# Tuning a minibinder against CheD

The target is CheD, a probable chemoreceptor glutamine deamidase from bacteria.

Target sequence: MMPTVLPRLKKCYLKPGEVLLATEPSLITTVLGSCLSVTMRHKASGMSIICHAVMPARADAREEIKGNAFLYVDSSLQWMIDRYAEKSIRMRDIEVKMFGGAALFQDPASLQRDASVGQKNIDAATAFLKKHRINLAAWNVGGSRGRKLIFNTETGEVLAKFITKAEISLINCGGKK

Starting binder sequence: DEEIDSFLEQYVYEILKDLGTKDKKKVRKKAEKYFKENYDITFDEELIKKFDEYFEKYKDFVK

Computed backbone of the complex, before any changes:
């Protein structure tokens, strides 16, 4: 019998346009600029899902350039709730959190008639969650700075930290090794 | 590296939407300027390859 070891979290990185479903204790890292992440966690089953959506609505995309479903907030969230429904897990038993939606590129002098990409993503997710009567347990959205997200599926904790110039510089220097 | 790549990807898309152009040189100039000014990062060969990849991925989503 192998000796018992303290649980080690499976380390995963989530890229833009991906959705990750975890059934084992995992530490999921992602970086959010204008993109939007929603975390969903069902403690009893250990089933967690997180998205990293780039664009707000697949339903509004032009037919000739739609792309994969996970690029979009609405499609990602629909896929996620369907996974819980397939397991007969009620959304009232799911802890839901939302992060991202920054406006990284905003020229103060430019004419802006539409909301930023980030704000459109926030609005799409908010509308979806409201339509499906899903309450948020926590959120950290908007602003002008990117975020590093670390989602611990074992505890449900989501650490969201603003990305600093110093942190980015260190990654660049270390990447050559 | 995954973090820098993901950040570049999102910024390329945001620049494409903001400028409303498929002119690769204009988009790259903006991305290089932003990364230099805000993160003190100069594009090396690897980052240029990633820029090209993300530009191709997203260029047709603007119009």
């Amino acid at each position: 019998m192998m000796p018992t070891v303290l649980p080690r979290l499976k380390k995963c990185y989530l890229k833009p346009g991906e959705v990750l479903l975890a059934t084992e204790p995992s530490l999921i890292t992602t970086v959010l600029g204008s993109c939007l992440s929603v975390t969903m966690r069902h403690k009893a089953s250990g089933m967690s899902i997180i998205c990293h959506a780039v664009m707000p609505a697949r339903a509004d995309a032009r037919e000739e350039i739609k792309g994969n479903a996970f690029l979009y907030v609405d499609s990602s969230l629909q896929w996620m709730i369907d996974r819980y429904a397939e397991k007969s897990i009620r959304m009232r038993d799911i802890e839901v959190k939302m992060f991202g939606g920054a406006a990284l590129f905003q020229d103060p002098a430019s004419l802006q008639r539409d909301a930023s990409v980030g704000q459109k993503n926030i609005d799409a997710a908010t509308a979806f969650l409201k339509k499906h009567r899903i309450n948020l347990a926590a959120w950290n959205v908007g602003g002008s700075r990117g975020r590093k997200l670390i989602f611990n599926t074992e505890t449900g904790e989501v650490l969201a930290k603003f990305i600093t110039k110093a942190e980015i510089s260190l990654i660049n220097c270390g990447g050559k090794k | 590296d995954e973090e820098i790549d993901s950040f570049l990807e999102q910024y390329v898309y945001e620049i494409l939407k903001d400028l409303g152009t498929k002119d690769k040189k204009k988009v790259r100039k903006k991305a290089e300027k932003y990364f230099k000014e805000n993160y003190d990062i100069t594009f090396d060969e690897e980052l240029i390859k990633k820029f090209d990849e993300y530009f191709e991925k997203y260029k047709d989503f603007v119009k």

Every structure and binding outcome here is a prediction from a modeled interface, not a measurement.

## 1. Y13E/E37D

Is Y13E/E37D bad news for predicted binding?

Result: Yes, very bad news. The variant has no reliable modeled pose and is dropped.

In the parent, the starting design, binder Tyr13 on helix 1 rests against the target's Val54, Met55 and Val117, while Glu37 on helix 2 only grazes target Lys165. Putting a charge on that hydrophobic patch is the likelier culprit, though the mutations are not tested separately.

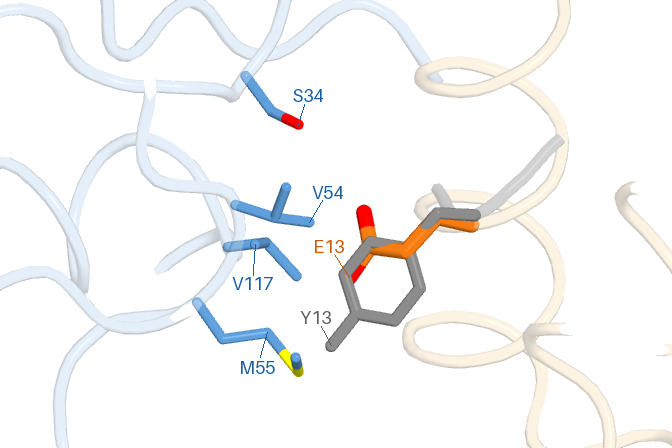
Y13E near target Ser34, Val54, Met55 and Val117, with the old side chain gray, the new one orange and target residues blue. In every panel, a dashed line is a polar contact in that particular model; only those that persist from model to model count as bonds in the text.

## 2. K63Q

If the binder carried K63Q, would its predicted binding get stronger?

Result: No, it would stay about the same, so the parent stands.

The binder's C-terminal Lys63 has no steady partner, and glutamine merely brushes target Arg62. Removing a positive charge this peripheral seems to matter little.

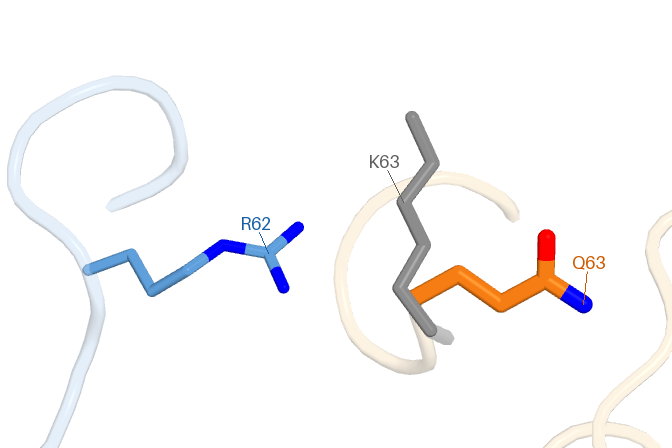
K63Q beside target Arg62.

## 3. V62F

What's the predicted effect of V62F on binding?

Result: Negative. The mutation is discarded.

Binder Val62, in the tail, makes no lasting contact, and phenylalanine hardly reaches target Arg62. Elsewhere, binder Ile4 loses target Ile171, binder Tyr58 loses target Met55, and binder Lys17 nears the like-charged target Lys120. The bulky ring may unsettle the fit without adding useful packing.

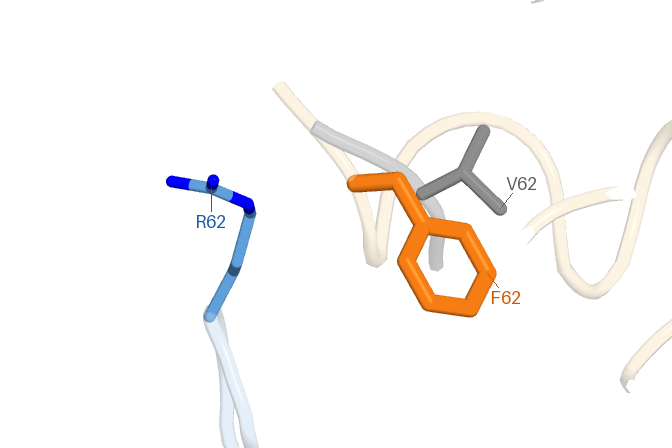
V62F beside target Arg62.

## 4. I4V

Would I4V leave the binder's modeled binding any different from the parent's?

Result: No, essentially no different. Ile4 stays.

On helix 1, binder Ile4 lies against the target's Ile171 and Asn172. Valine, one carbon smaller, loses that contact, while binder Phe61 picks up target Gly67. The packing at position 4 appears dispensable.

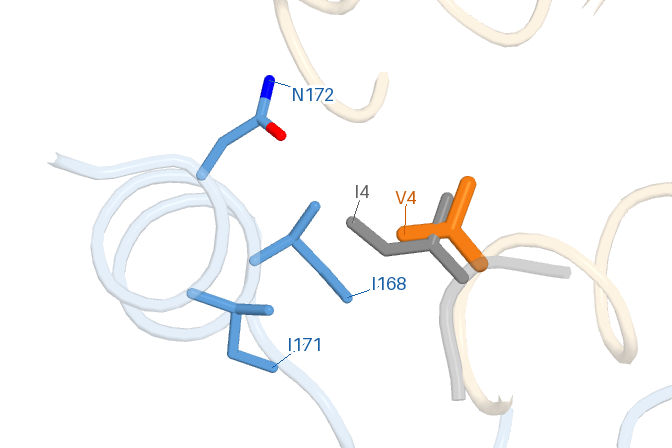
I4V with target Ile168, Ile171 and Asn172.

## 5. E14L

Would E14L be predicted to mature affinity?

Result: No, computed affinity stays flat, and the parent is kept.

Binder Glu14, on helix 1, packs against the target's Leu104 and Phe105 and hydrogen-bonds to their backbone. Leucine cannot make those bonds, but keeps the packing and adds target Ser34 and Val117. Meanwhile binder Phe7 loses target Leu104, and binder Lys17 loses target Val117. The gains and losses plausibly cancel.

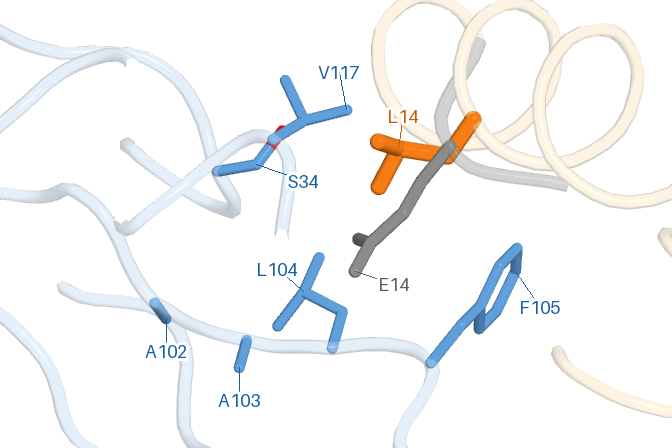
E14L among target Ser34, Leu104, Phe105 and Val117.

## 6. Y13W

Does Y13W do anything to predicted binding?

Result: Yes, it strengthens it. This variant becomes the parent.

Like the tyrosine it replaces, binder Trp13 sits on the target's Val54 and Met55. Its larger ring may cover this greasy surface better. The contacts alone don't explain the gain, since the one with target Val117 drops out and binder Lys17 moves close to the positive target Lys120.

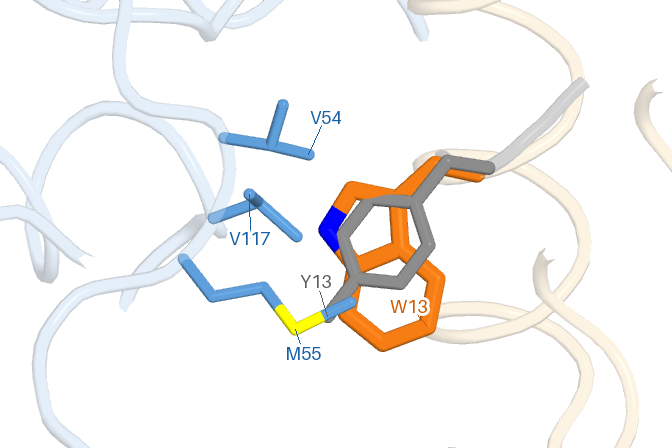
Y13W against target Val54, Met55 and Val117.

## 7. E9D/D44P

Is E9D/D44P expected to be bad news for binding?

Result: Yes, it is, and neither mutation is kept.

Binder position 9, on helix 1, touches target Pro16 as either glutamate or aspartate. Loop position 44 has no steady target contact before or after. The contacts offer no explanation, although aspartate is a poorer helix former and proline could strain the loop.

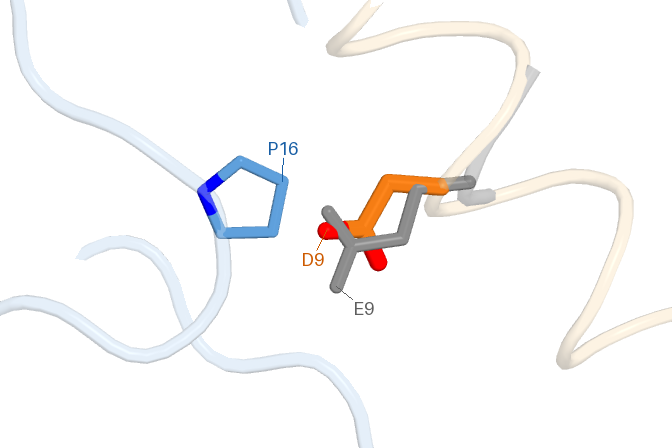
E9D beside target Pro16.

## 8. D18L

With D18L, would modeled binding get stronger?

Result: No, it would stay about level. Asp18 remains.

Binder Asp18, on helix 1, lies against target Phe105 but also near the like-charged target Asp107. Leucine removes that repulsion, yet loses Phe105, which binder Tyr34 now touches instead. This looks like an even trade.

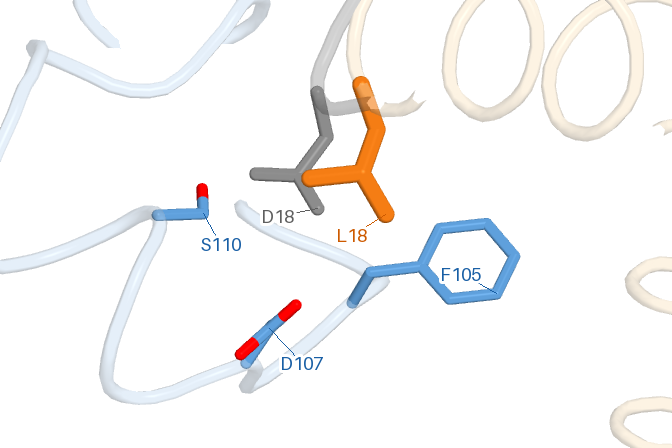
D18L with target Phe105, Asp107 and Ser110.

## 9. E14D/F61M

How is E14D/F61M predicted to affect binding?

Result: Negatively. The parent is unchanged.

The shorter binder Asp14 hydrogen-bonds to target Ser34, giving up glutamate's backbone bonds and its packing along the target's Ala103–Phe105 loop. On helix 3, binder Met61 keeps target Met55 and swaps Lys66 for Leu71. The hydrogen bond from binder Ser6 to target Tyr13 also goes, as does binder Tyr58's contact with target Val54. Aspartate may retain the cost of burying a charge with less to repay it, but either mutation could be responsible.

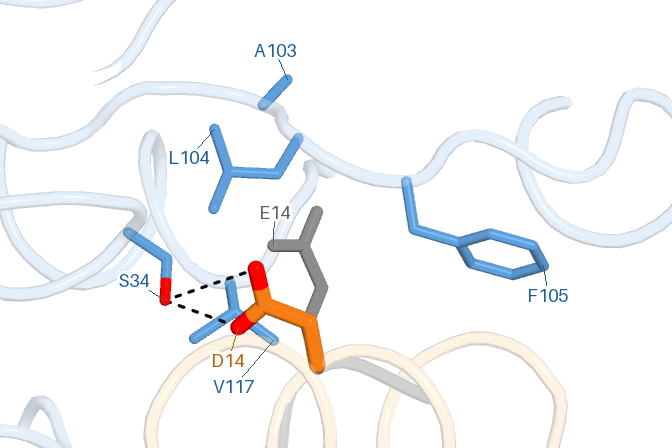
E14D with target Ser34, Ala103, Leu104 and Phe105.

## 10. E14A

Would the model have E14A binding any differently from the parent?

Result: Yes, more strongly. Ala14 joins Trp13 in the new parent.

Alanine gives up the backbone hydrogen bonds of binder Glu14 and touches only target Phe105. Next door, however, binder Trp13 regains target Val117 and hydrogen-bonds to the backbone of target Val54. Binder Asp18 shifts from target Phe105 to Ser116.

A small, uncharged, helix-friendly residue may let helix 1 settle more snugly. That would fit leucine, uncharged but bulky, bringing no gain in the earlier Tyr13 binder.

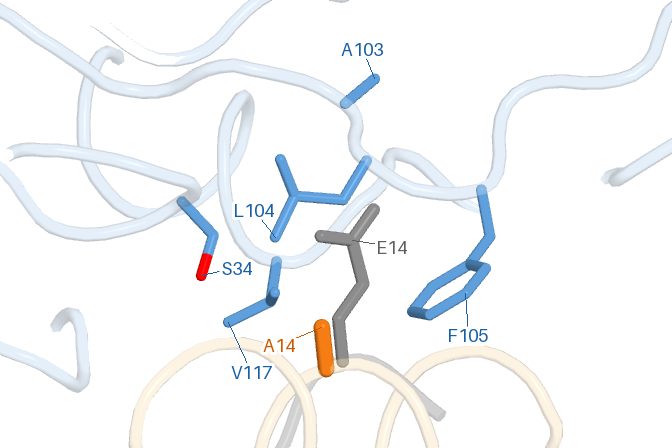
E14A with target Ser34, Leu104, Phe105 and Val117.

## 11. K36F

Would K36F count as affinity-maturing in the model?

Result: No, predicted affinity is flat, so Lys36 stays.

Binder Lys36, on helix 2, only skims target Lys165, and phenylalanine finds no steady partner. Binder Tyr11 loses target Phe105 at no evident cost. A hydrophobic ring presumably needs a surface within reach to be useful.

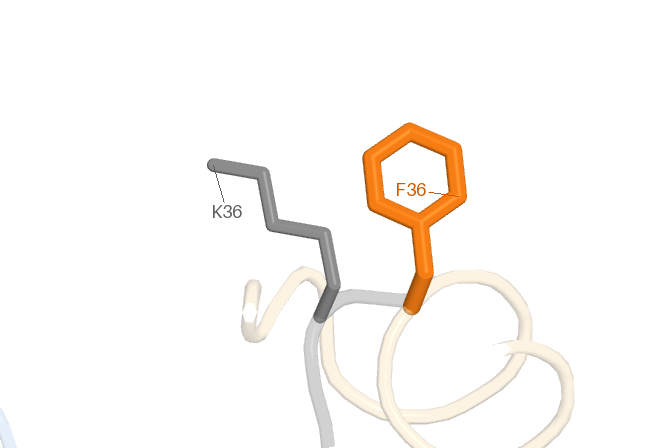
K36F, with no target residue close enough to draw.

## 12. S6G/D60E

Does S6G/D60E do anything to computed binding?

Result: Yes, it weakens it, and the variant is set aside.

Binder Ser6, on helix 1, hydrogen-bonds to target Tyr13 and nestles against target Pro16. Glycine loses the bond and most of the packing, and tends to loosen helices. On helix 3, binder Glu60 gains a hydrogen bond involving backbone with target Lys66, where aspartate had no steady contact. Losing serine is the more plausible cause, though it is not isolated.

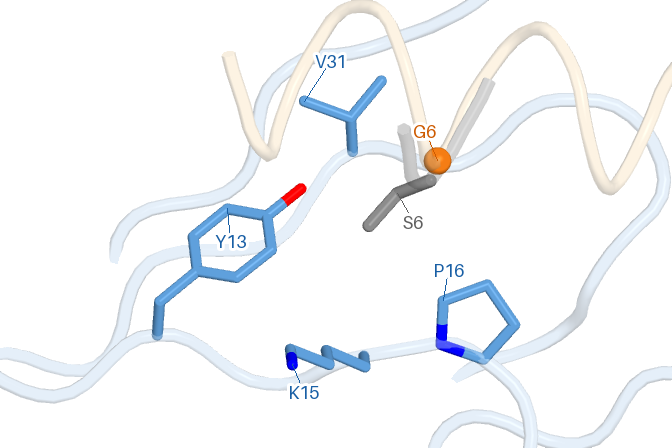
S6G with target Tyr13, Lys15, Pro16 and Val31.

## 13. E2N/Y34L

Is E2N/Y34L bad news for modeled binding?

Result: No, it's good news. Both mutations pass into the new parent.

At the start of helix 1, binder Asn2 keeps glutamate's packing and backbone hydrogen bond with target Tyr13. On helix 2, binder Leu34 reaches target Phe105, whereas the parent's tyrosine has no steady contact. Binder Asp18 also returns to Phe105 as Tyr11 leaves it, and binder Ile4 and Phe7 gain target Ile171 and Ile168, respectively. Better hydrophobic packing could explain the improvement, but neither mutation can claim it alone.

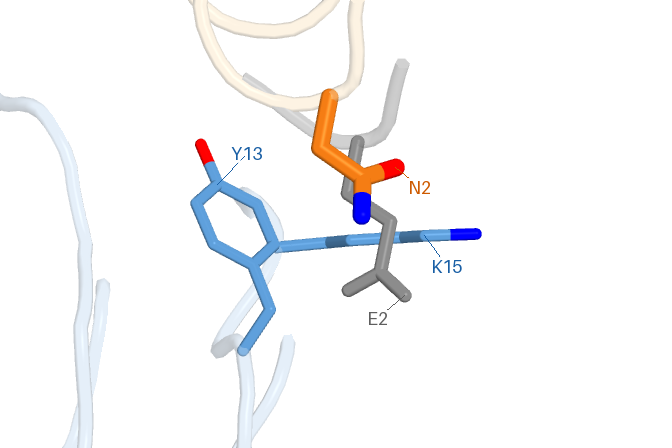
E2N beside target Tyr13 and Lys15.

## 14. W13Y/K17Q

If the binder carried W13Y/K17Q, would it be expected to bind more strongly?

Result: No, about equally. The parent keeps Trp13 and Lys17.

Either ring at binder position 13 covers the target's Val54, Met55 and Val117. One turn along, binder Gln17 preserves lysine's contact with Val117 and removes the repulsion from target Lys120. That relief might offset losing tryptophan, or tryptophan's advantage may have shrunk now that Ala14 is present.

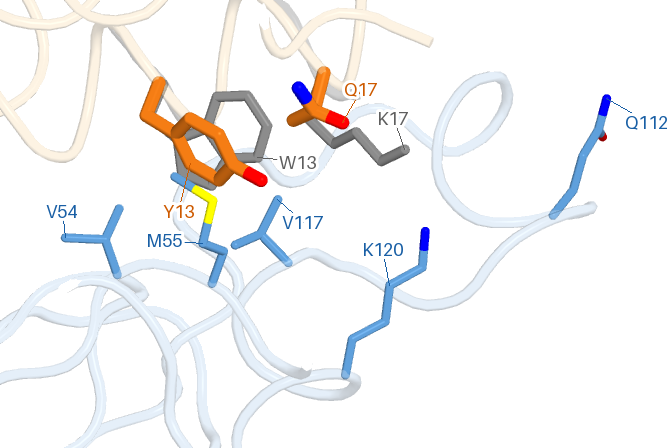
W13Y/K17Q with target Val54, Met55, Val117 and Lys120.

## 15. N38K

What's the computed effect of N38K on binding?

Result: Neutral. It is not carried forward.

Binder Asn38, on helix 2, has only a glancing contact with target Lys165. The longer lysine reaches the backbone of target Leu104 and forms a hydrogen bond. Pinning down a flexible side chain and displacing water may cost as much as the bond returns.

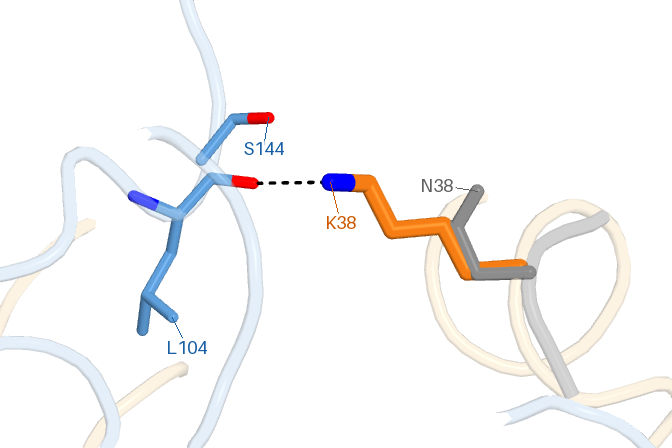
N38K with target Leu104 and Ser144.

## 16. E37K

Would E37K leave predicted binding any different from the parent's?

Result: No, essentially the same, so Glu37 stays.

Binder Glu37 just brushes target Lys165. Lysine makes a backbone-mediated hydrogen bond with that residue, and binder Tyr58 gains target Leu71. Tolerance of a full charge reversal suggests that this side chain contributes little.

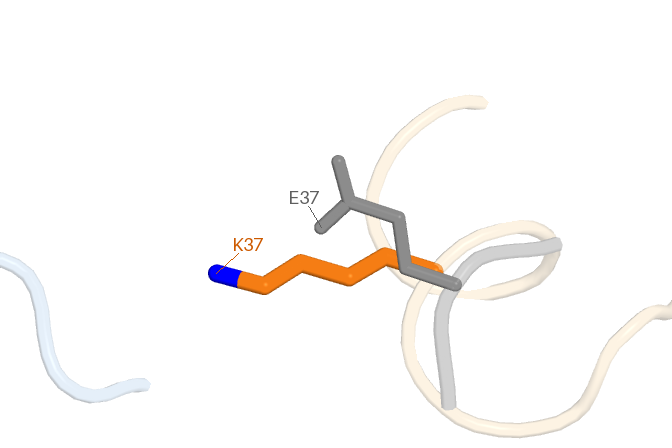
E37K, with no target residue near enough to draw.

## 17. K63D

Would K63D be expected to mature affinity?

Result: No, predicted affinity holds steady, and the parent remains.

Binder Asp63 turns lysine's fleeting contact with target Arg62 into a salt bridge. The charges match, but such a pair on a mobile, probably water-exposed tail is often worth little. Lysine, glutamine and aspartate all fare alike here.

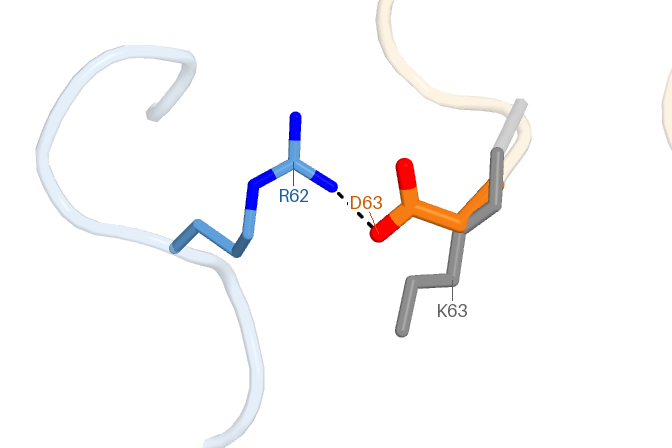
K63D beside target Arg62.

## 18. E37Q/Y58H

Does E37Q/Y58H do anything to predicted binding?

Result: Yes, it weakens it drastically. No dependable pose emerges, and the variant is dropped.

In the parent, binder Tyr58 on helix 3 packs against the target's Val54 and Met55, sharing them with Trp13. Histidine is smaller and more polar, a poorer match for that surface. Since binder position 37 is peripheral and tolerates lysine, Y58H is the stronger suspect, although it is never tried alone.

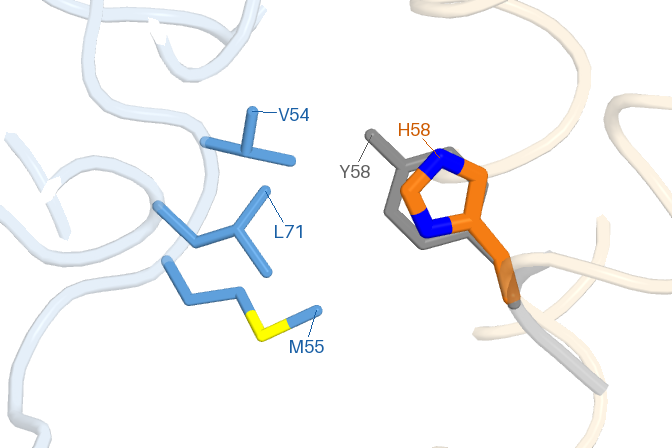
Y58H near target Val54, Met55 and Leu71, with the variant laid onto the earlier design's pose.

## What CheD wants from a binder

The best design is variant 13, carrying E2N/Y13W/E14A/Y34L. It has a confidently modeled interface and is predicted to bind far better than the starting design.

Final binder sequence: DNEIDSFLEQYVWAILKDLGTKDKKKVRKKAEKLFKENYDITFDEELIKKFDEYFEKYKDFVK

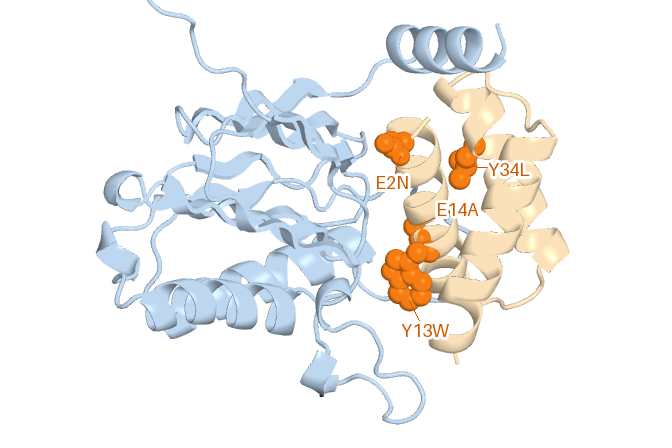
The final complex, with the target pale blue, the binder pale orange and side chains that differ from the start as orange spheres.

The predictions favor aromatic cover for the target's Val54 and Met55, supplied by binder Trp13 and Tyr58, with Phe61 also on Met55. At binder position 14 they favor small, uncharged alanine. Around target Phe105, the best design gathers binder Ile15, Asp18, Lys30 and Leu34, the leucine having arrived together with Asn2.

The rest of helix 1 supplies anchors in the model. Binder Gln10 hydrogen-bonds to the backbone of target Val31 and Gly33 through Cys35, binder Glu3 pairs with target Lys148, and binder Phe7 packs against target Val31, Ile163 and Ile168. These three are never mutated, so their importance is inferred from contacts. Binder Ser6, bonded to target Tyr13, also looks worth keeping.

The predictions argue against a bulky ring at binder position 62. With less certainty, because the mutations come in pairs, they disfavor charged or more polar replacements at 13 and 58, glycine at 6, and the combinations E14D/F61M and E9D/D44P. New hydrogen bonds or salt bridges at peripheral binder positions 37, 38 and 63 bring no predicted gain, so the models favor a close fit over the hydrophobic patches ahead of extra polar contacts at the rim.